Client: The target is a GAF domain-containing protein from Actinokineospora: MDIHTTHHDRRTPFDGGLGWTPTGVLAGVAAGSGRDDHQAEIARYDLGNPELLAHLDAAAARAVTALAARASLISVVVDTAARVLAAAGPITDVVGPPAADLCARVVEIGSHSVVDRAHSCLGVPLRSPWGHVLGAFCVVDTGAREFGDAELDWLTRAAGNAATVLQFYRDAR

The starting minibinder is: MSEARERLEALLEAVQDGEISIEEFYEALQDPEIKRAFLRFATEVPDEDLQRIFEELVIVYQERRR

Predicted structure:
């Protein structure tokens, strides 16, 4: 409950460009000192490259199998929204606001996050070698499922590898 | 297993063993077939020792700009 970002502050936007959205991360990133740095970093990646997307699809598919999860997704924050780069499993059944909120939360706090409500979700940061948290690698399951240290460790390693793949599409001109 | 995959795995083992440097591994990745094999391999199996090599490689790659 405490990690569910959709329940956070309900304050109205006010002067200064602060926008409050259900995805917390966008508001937090916009308010934080790292917003411009994040936008500048993300702009360096060729996120539409079909070879990149195929590699990330393979990583997402591997996570579903390895963790016996219902679905997985790899997302980055672009502008004010989470952009799904890859997904595996029956996405329409499980992927929605809780998974989007999880991606936003992971980027905001820079560490893993778990949602334990209608869907059990584990998300870990996609971290560049220079410390930028670009987005999240998430797995989702139906019902109550506890993600333990082994699942967290596995997904953290997979996210590191996915972040490595992303670097080969950074500054592609 | 493809020939490119076999060569990649040998290169990774050589880097892990210190028989070649990370820079030499980077040079090997200039072969497009080896690079493709590497990127596919990186999505398949998380490994703590390989993770460090991947991070070092990315730094060299970005410094060299290709």
């Amino acid at each position: 409950m405490d990690i569910h970002t959709t329940h956070h502050d309900r304050r109205t936007p006010f002067d200064g460009g602060l926008g409050w959205t259900p995805t917390g991360v966008l508001a937090g990133v916009a308010a934080g000192s790292g917003r411009d740095d994040h936008q500048a970093e993300i702009a360096r990646y060729d996120l539409g490259n079909p070879e990149l997307l195929a590699h990330l699809d393979a990583a997402a598919a591997r996570a579903v199998t390895a963790l016996a999860a219902r679905a997985s997704l790899i997302s980055v924050v672009v502008d004010t929204a989470a952009r799904v780069l890859a997904a595996a499993g029956p996405i329409t059944d499980v992927v929605g606001p809780p998974a989007a909120d999880l991606c936003a939360r992971v980027v905001e706090i820079g560490s893993h996050s778990v949602v334990d409500r209608a869907h059990s979700c584990l998300g870990v940061p996609l971290r560049s070698p220079w410390g930028h948290v670009l987005g999240a690698f998430c797995v989702v399951d139906t019902g109550a499922r506890e993600f333990g240290d082994a699942e967290l460790d596995w997904l953290t390693r997979a996210a590191g590898n996915a972040a490595t793949v992303l670097q080969f599409y950074r500054d592609a001109r | 297993m493809s020939e490119a995959r076999e060569r990649l795995e040998a290169l990774l083992e050589a880097v892990q063993d210190g028989e070649i440097s990370i820079e030499e591994f980077y040079e090997a990745l200039q072969d497009p077939e080896i690079k493709r094999a590497f990127l596919r391999f990186a999505t398949e199996v998380p490994d703590e020792d390989l993770q460090r090599i991947f991070e070092e490689l990315v730094i060299v790659y970005q410094e060299r700009r290709r």

Consultant: All the structures and binding effects here are computed, not measured, and may be mistaken.

Client: What happens with E to K at position 48 of the binder?

Consultant: Predicted binding is improved. E48, in helix 4, forms a salt bridge with the target's R157, whereas K48 only grazes it. However, the binder's P46 and Q51 gain hydrogen bonds with R157, while E44 loses one to the target's R62. Those new bonds may outweigh the lost charge pair. This mutant becomes the best design so far.

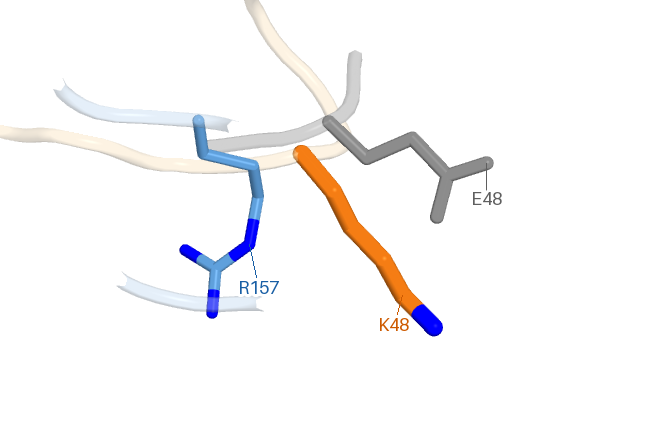
E to K at position 48 beside the target's R157, with the old side chain gray, the new one orange and target residues blue. Each close-up shows one of several predicted models, with close polar atoms joined by dashes; the text goes by what most predictions agree on, which may be fewer bonds.

Client: And R to K at position 40?

Consultant: Predicted binding is unchanged. Both side chains are positive and only brush the target's H55 from helix 3, so there is probably little to gain or lose. R40 stays.

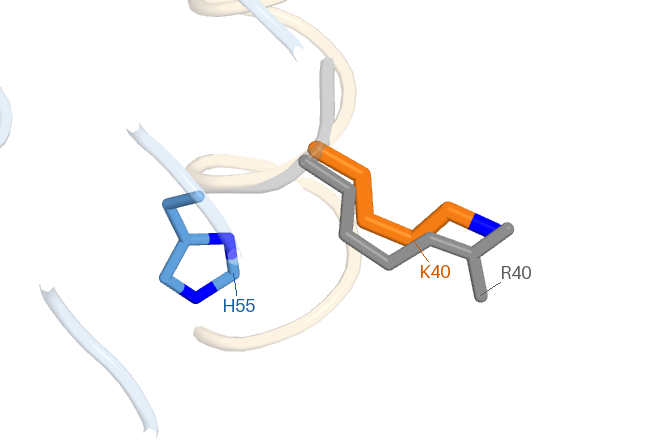
R to K at position 40, with the target's H55.

Client: What about L to E at position 57?

Consultant: That greatly reduces predicted binding, and the mutant has no reliable placement on the target. L57, in helix 4, makes only slight contact with the target's F168. A charge may be costly beside that aromatic ring, or may disturb the binder's own packing. L57 is kept.

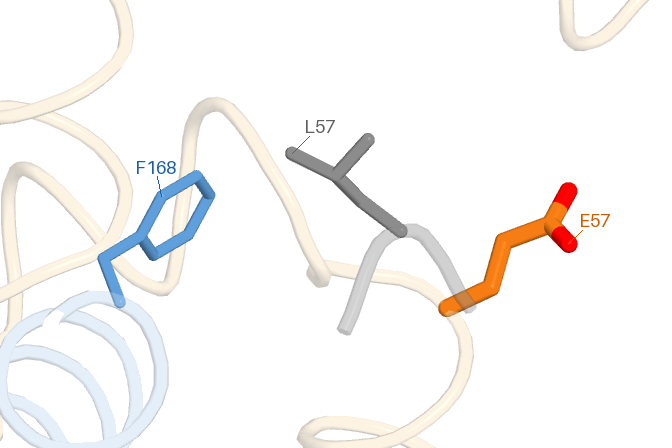
L to E at position 57, overlaid on the earlier design's pose, with the target's F168.

Client: How does A to R at position 14 do?

Consultant: It improves predicted binding and is carried forward. Neither residue at this helix 1 position touches the target consistently, so the contacts don't explain the gain.

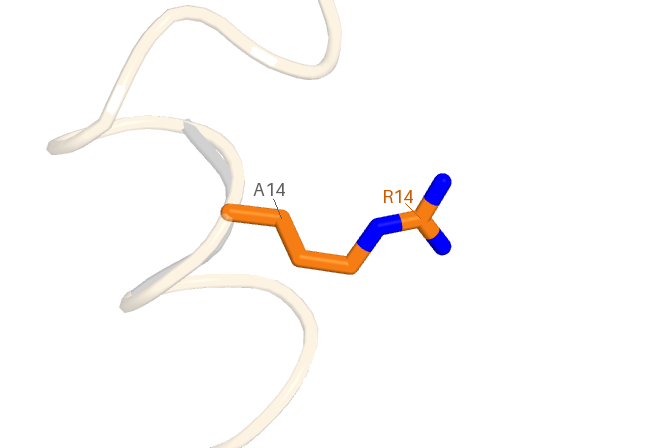
A to R at position 14, with the old binder overlaid on the new pose and no target residue near enough to draw.

Client: Suppose we combine R to D at position 36, T to R at 43, P to M at 46 and Q to H at 62?

Consultant: Together they improve predicted binding. In helix 3, D36 gives up R36's faint contacts with the target's E51 and H55. T43 rests against the target's H55 and A59, while the longer R43 lies against H55 and A58 and hydrogen-bonds to H55. Its backbone also bonds to N161, as the binder's A42 stops doing so.

In the following loop, M46 keeps proline's contacts with the target's W154, R157 and A158, a surface suited to a nonpolar side chain. In helix 4, H62 preserves glutamine's contact with W130 and its bond to the Q167 backbone, but lies against R170 instead of hydrogen-bonding to it. Elsewhere, the binder's K48 settles against R157, F54 leaves N161, and Y61 loses a bond to the F168 backbone. No single swap can take the credit, and all four enter the best design so far.

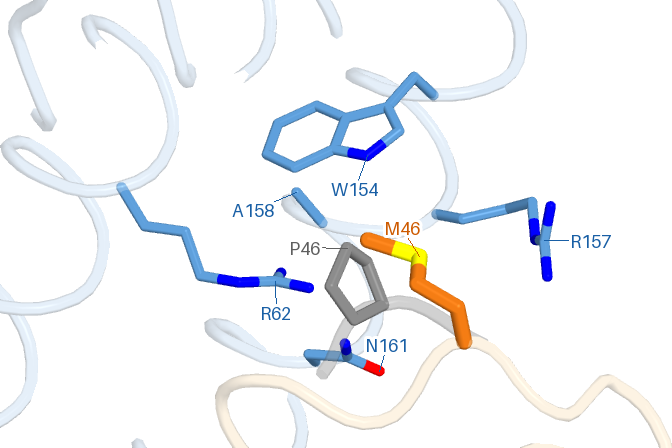
P to M at position 46, with the target's R62, W154, R157, A158 and N161.

Client: What does K to T at position 48 do?

Consultant: It leaves predicted binding unchanged. The shorter threonine hardly reaches the target's R157, and the binder's V58 shifts from T164 to F168. Lysine's contact thus seems dispensable, and the earlier gain here may owe more to removing glutamate than to adding lysine. K48 remains.

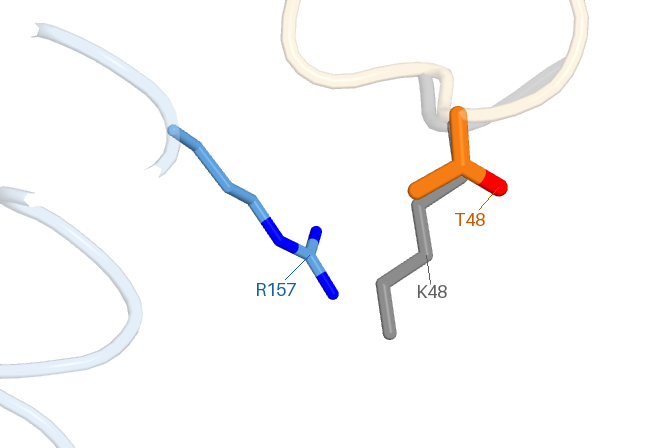
K to T at position 48, with the target's R157.

Client: And Q to H at position 51?

Consultant: Predicted binding is reduced. Histidine keeps this helix 4 position's hydrogen bond to the target's N161 and adds contact with R157. But the binder's M46 loses A158, and V58 trades T164 for F168. The rigid ring may fit less easily than flexible glutamine, nudging other residues aside. Q51 stays.

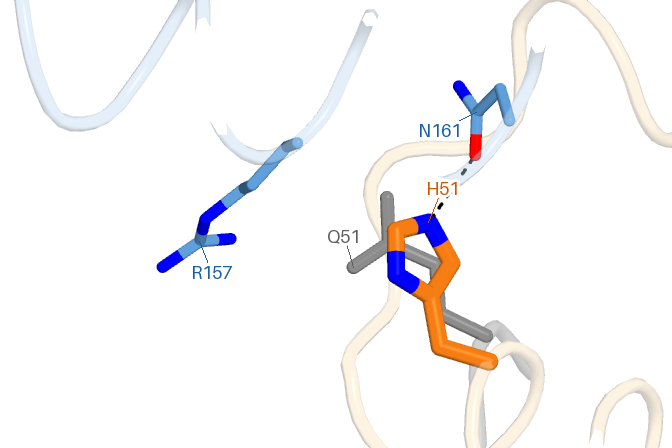
Q to H at position 51, with the target's R157 and N161.

Client: How about R to Q at position 43?

Consultant: This swap reduces predicted binding. Glutamine still lies against the target's H55 and reaches V165, but the hydrogen bond to H55 and the contact with A58 are gone, and the backbone bonds to R62 instead of N161. Arginine's reach probably lets it both cover this helical surface and bond to H55, so it is retained.

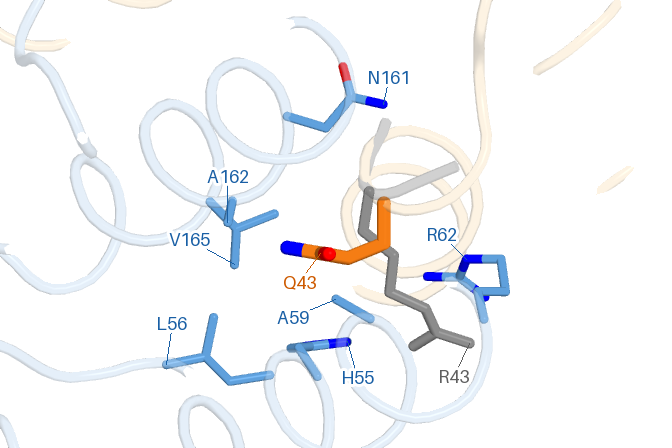
R to Q at position 43, with the target's H55, L56, A59, R62, N161, A162 and V165.

Client: What comes of R to W at position 65?

Consultant: Predicted binding drops. Near the end of helix 4, R65 hydrogen-bonds to the backbone of the target's R170 and D171, while tryptophan finds no lasting contact. Exposed loop backbone likely suits a flexible hydrogen-bond donor better than a bulky ring. R65 is kept.

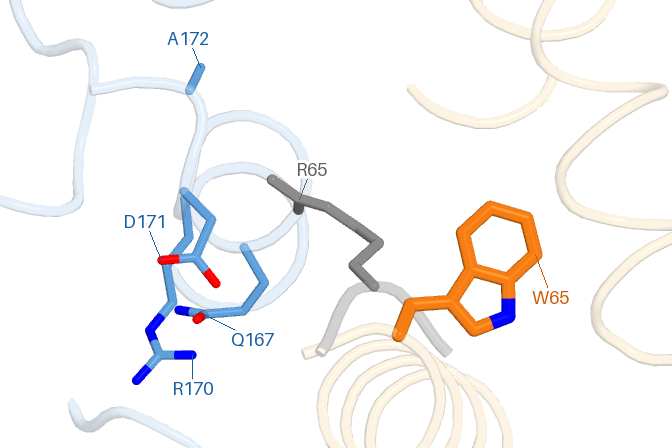
R to W at position 65, with the target's Q167, R170, D171 and A172.

Client: And K to L at position 35?

Consultant: Here predicted binding is improved. Both residues sit against the target's F168 from helix 3, but leucine offers the ring a nonpolar surface with no charge attached, which plausibly explains the gain. It comes even though the binder's R43 loses its backbone bond to N161 and R65 loses its bond to R170. This mutant is now the best design so far.

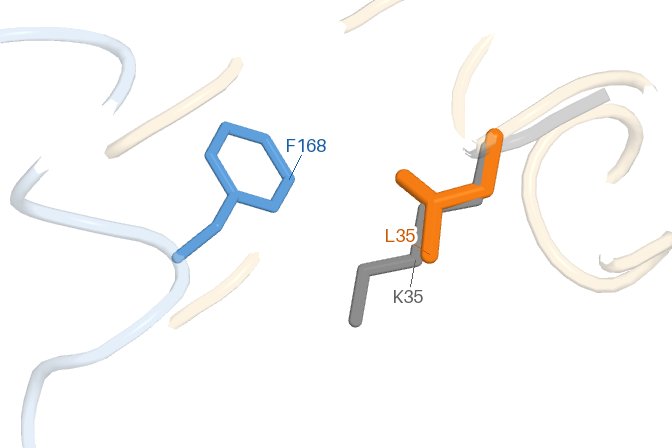
K to L at position 35, with the target's F168.

Client: What about F to Y at position 54?

Consultant: Predicted binding is sharply reduced, with no dependable bound arrangement. F54, in helix 4, only skims the target's T164, so that contact hardly explains it. The added hydroxyl may land somewhere too tight or too nonpolar, possibly within the binder itself. F54 stays.

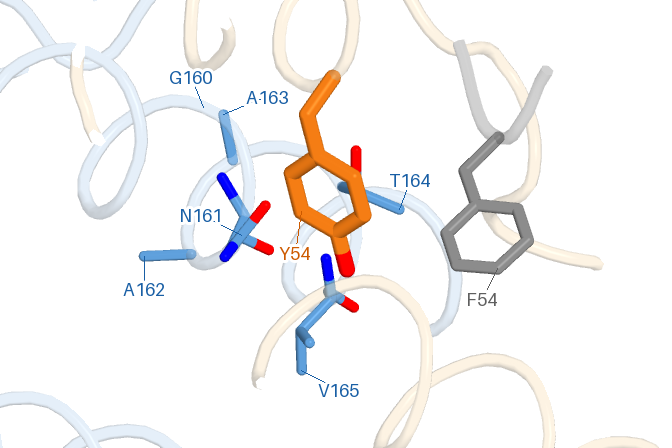
F to Y at position 54, overlaid on the earlier design's pose, with the target's G160 through V165.

Client: Take D to E at position 47, K to E at 48, Q to N at 51 and V to G at 58 together. How does that fare?

Consultant: Predicted binding falls steeply, and the mutant's placement is uncertain. Beforehand, the loop residue D47 grazes the target's R157, K48 rests on it despite their like charges, Q51 hydrogen-bonds to R157 and N161, and V58 fits against P129, T164 and Q167. Glycine removes that last side chain and can loosen helix 4, while asparagine shortens the reach at 51. Either could matter, but the effects can't be separated. None of the swaps is kept.

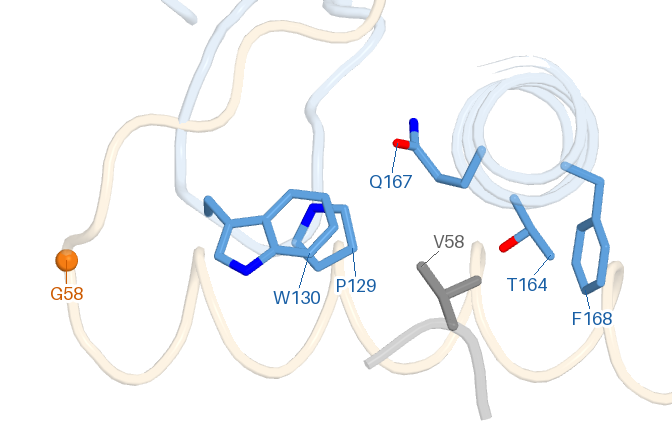
V to G at position 58, overlaid on the earlier design's pose, with the target's P129, W130, T164, Q167 and F168.

Client: What if Q to H at position 51 is made now that L35 is in place?

Consultant: Again, predicted binding is reduced. Glutamine here bonds to both R157 and N161 on the target, and histidine keeps only the N161 bond. The binder's R43 regains its backbone bond to N161 and L57 settles on F168, apparently without compensating. Both histidine mutants suggest that a flexible amide fits better, so Q51 remains.

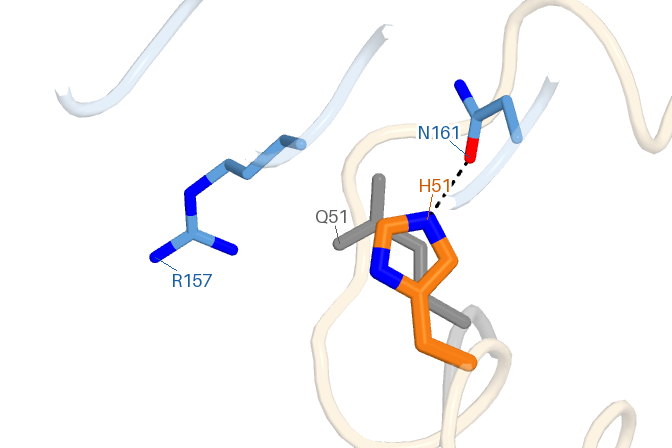
Q to H at position 51, with the target's R157 and N161.

Client: How about F to Y at position 38, D to E at 47, Q to A at 51 and R to K at 65?

Consultant: The combination reduces predicted binding heavily and yields no trustworthy pose. F38 lies against the target's F168 from helix 3, where a hydroxyl may be unwelcome, and alanine can't make Q51's side-chain hydrogen bonds. D47 only brushes R157, as R65 by now does D171 and A172. The first two losses look likelier causes, but no swap is isolated, and the mutant is set aside.

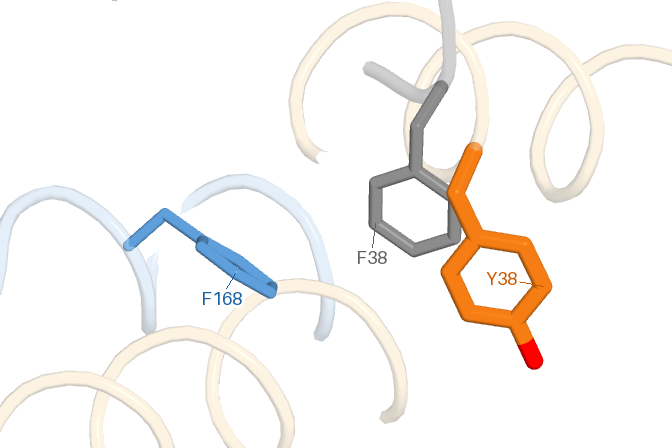
F to Y at position 38, overlaid on the earlier design's pose, with the target's F168.

Client: And E to D at position 44, M to Y at 46, F to A at 54 and Y to E at 61?

Consultant: There is a large reduction in predicted binding, and where the mutant sits is unclear. In the best design so far, E44 contacts the target's R62, M46 covers W154, R157 and A158, F54 skims T164, and Y61 leans on F168. The swaps shorten the first, bulk up the second, strip the third of its ring and put a charge beside F168. Any of these could contribute, and none is carried forward.

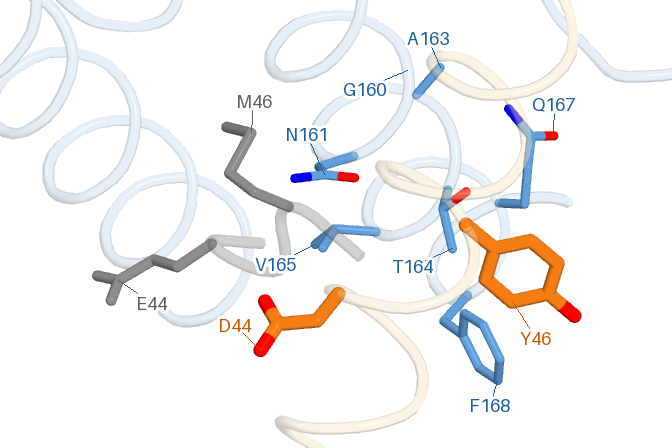
M to Y at position 46 and E to D at 44, overlaid on the earlier design's pose, with the target's G160, N161, A163, T164, V165, Q167 and F168.

Client: What about D to R at position 36?

Consultant: Predicted binding is unchanged. Neither residue holds a contact with the target, though the binder's R43 recovers its backbone bond to N161. Since this restores the starting residue, D36 probably contributed little to the earlier combined gain. It stays in place.

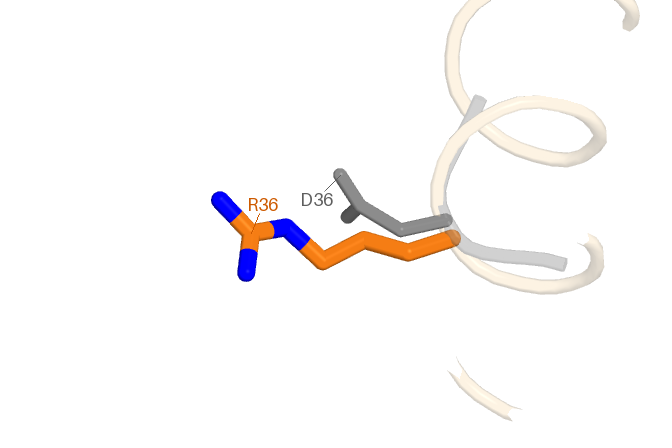
D to R at position 36, with no target residue near enough to draw.

Client: Which design is best overall?

Consultant: The mutant that introduces L35, which also carries R14, D36, R43, M46, K48 and H62. Its predicted binding is greatly improved over the start, and its interface is modelled with confidence.

Its sequence is: MSEARERLEALLERVQDGEISIEEFYEALQDPEILDAFLRFAREVMDKDLQRIFEELVIVYHERRR

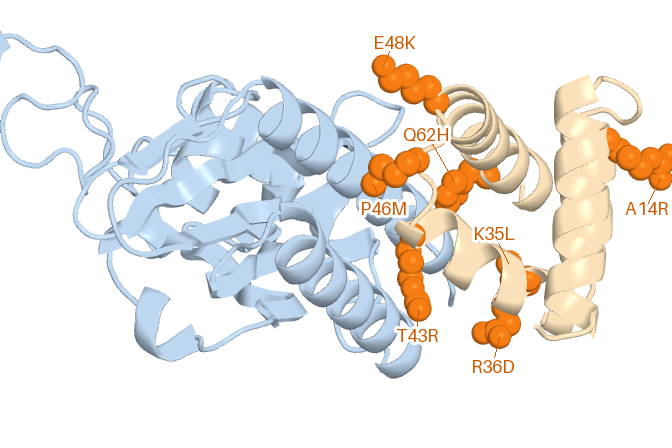
The final complex, with the target pale blue, the binder pale orange and the side chains that differ from the start as orange spheres.

Client: So what does this target want from a binder?

Consultant: The predictions favor nonpolar and aromatic side chains around the target's F168, supplied by the binder's L35, F38, L39 and Y61, with L39 also reaching H55 and V165. They favor a long hydrogen-bond donor, arginine, at 43 against H55, and glutamine at 51 for R157 and N161. The modelled interface also uses M46 on the W154 patch, V58 against P129, T164 and Q167, H62 beside W130, and backbone bonds from E44 and V45 to R62 and N161, though no single swap tests these.

Positions 36 and 40 tolerate the alternatives tried, and 48 accepts lysine or threonine, with no need for a salt bridge to R157. R14 is favored for reasons the contacts don't show. The predictions argue against glutamate at 57, tyrosine at 54, histidine at 51, glutamine at 43 and tryptophan at 65. L57 and F54 are worth preserving even though they touch the target only lightly.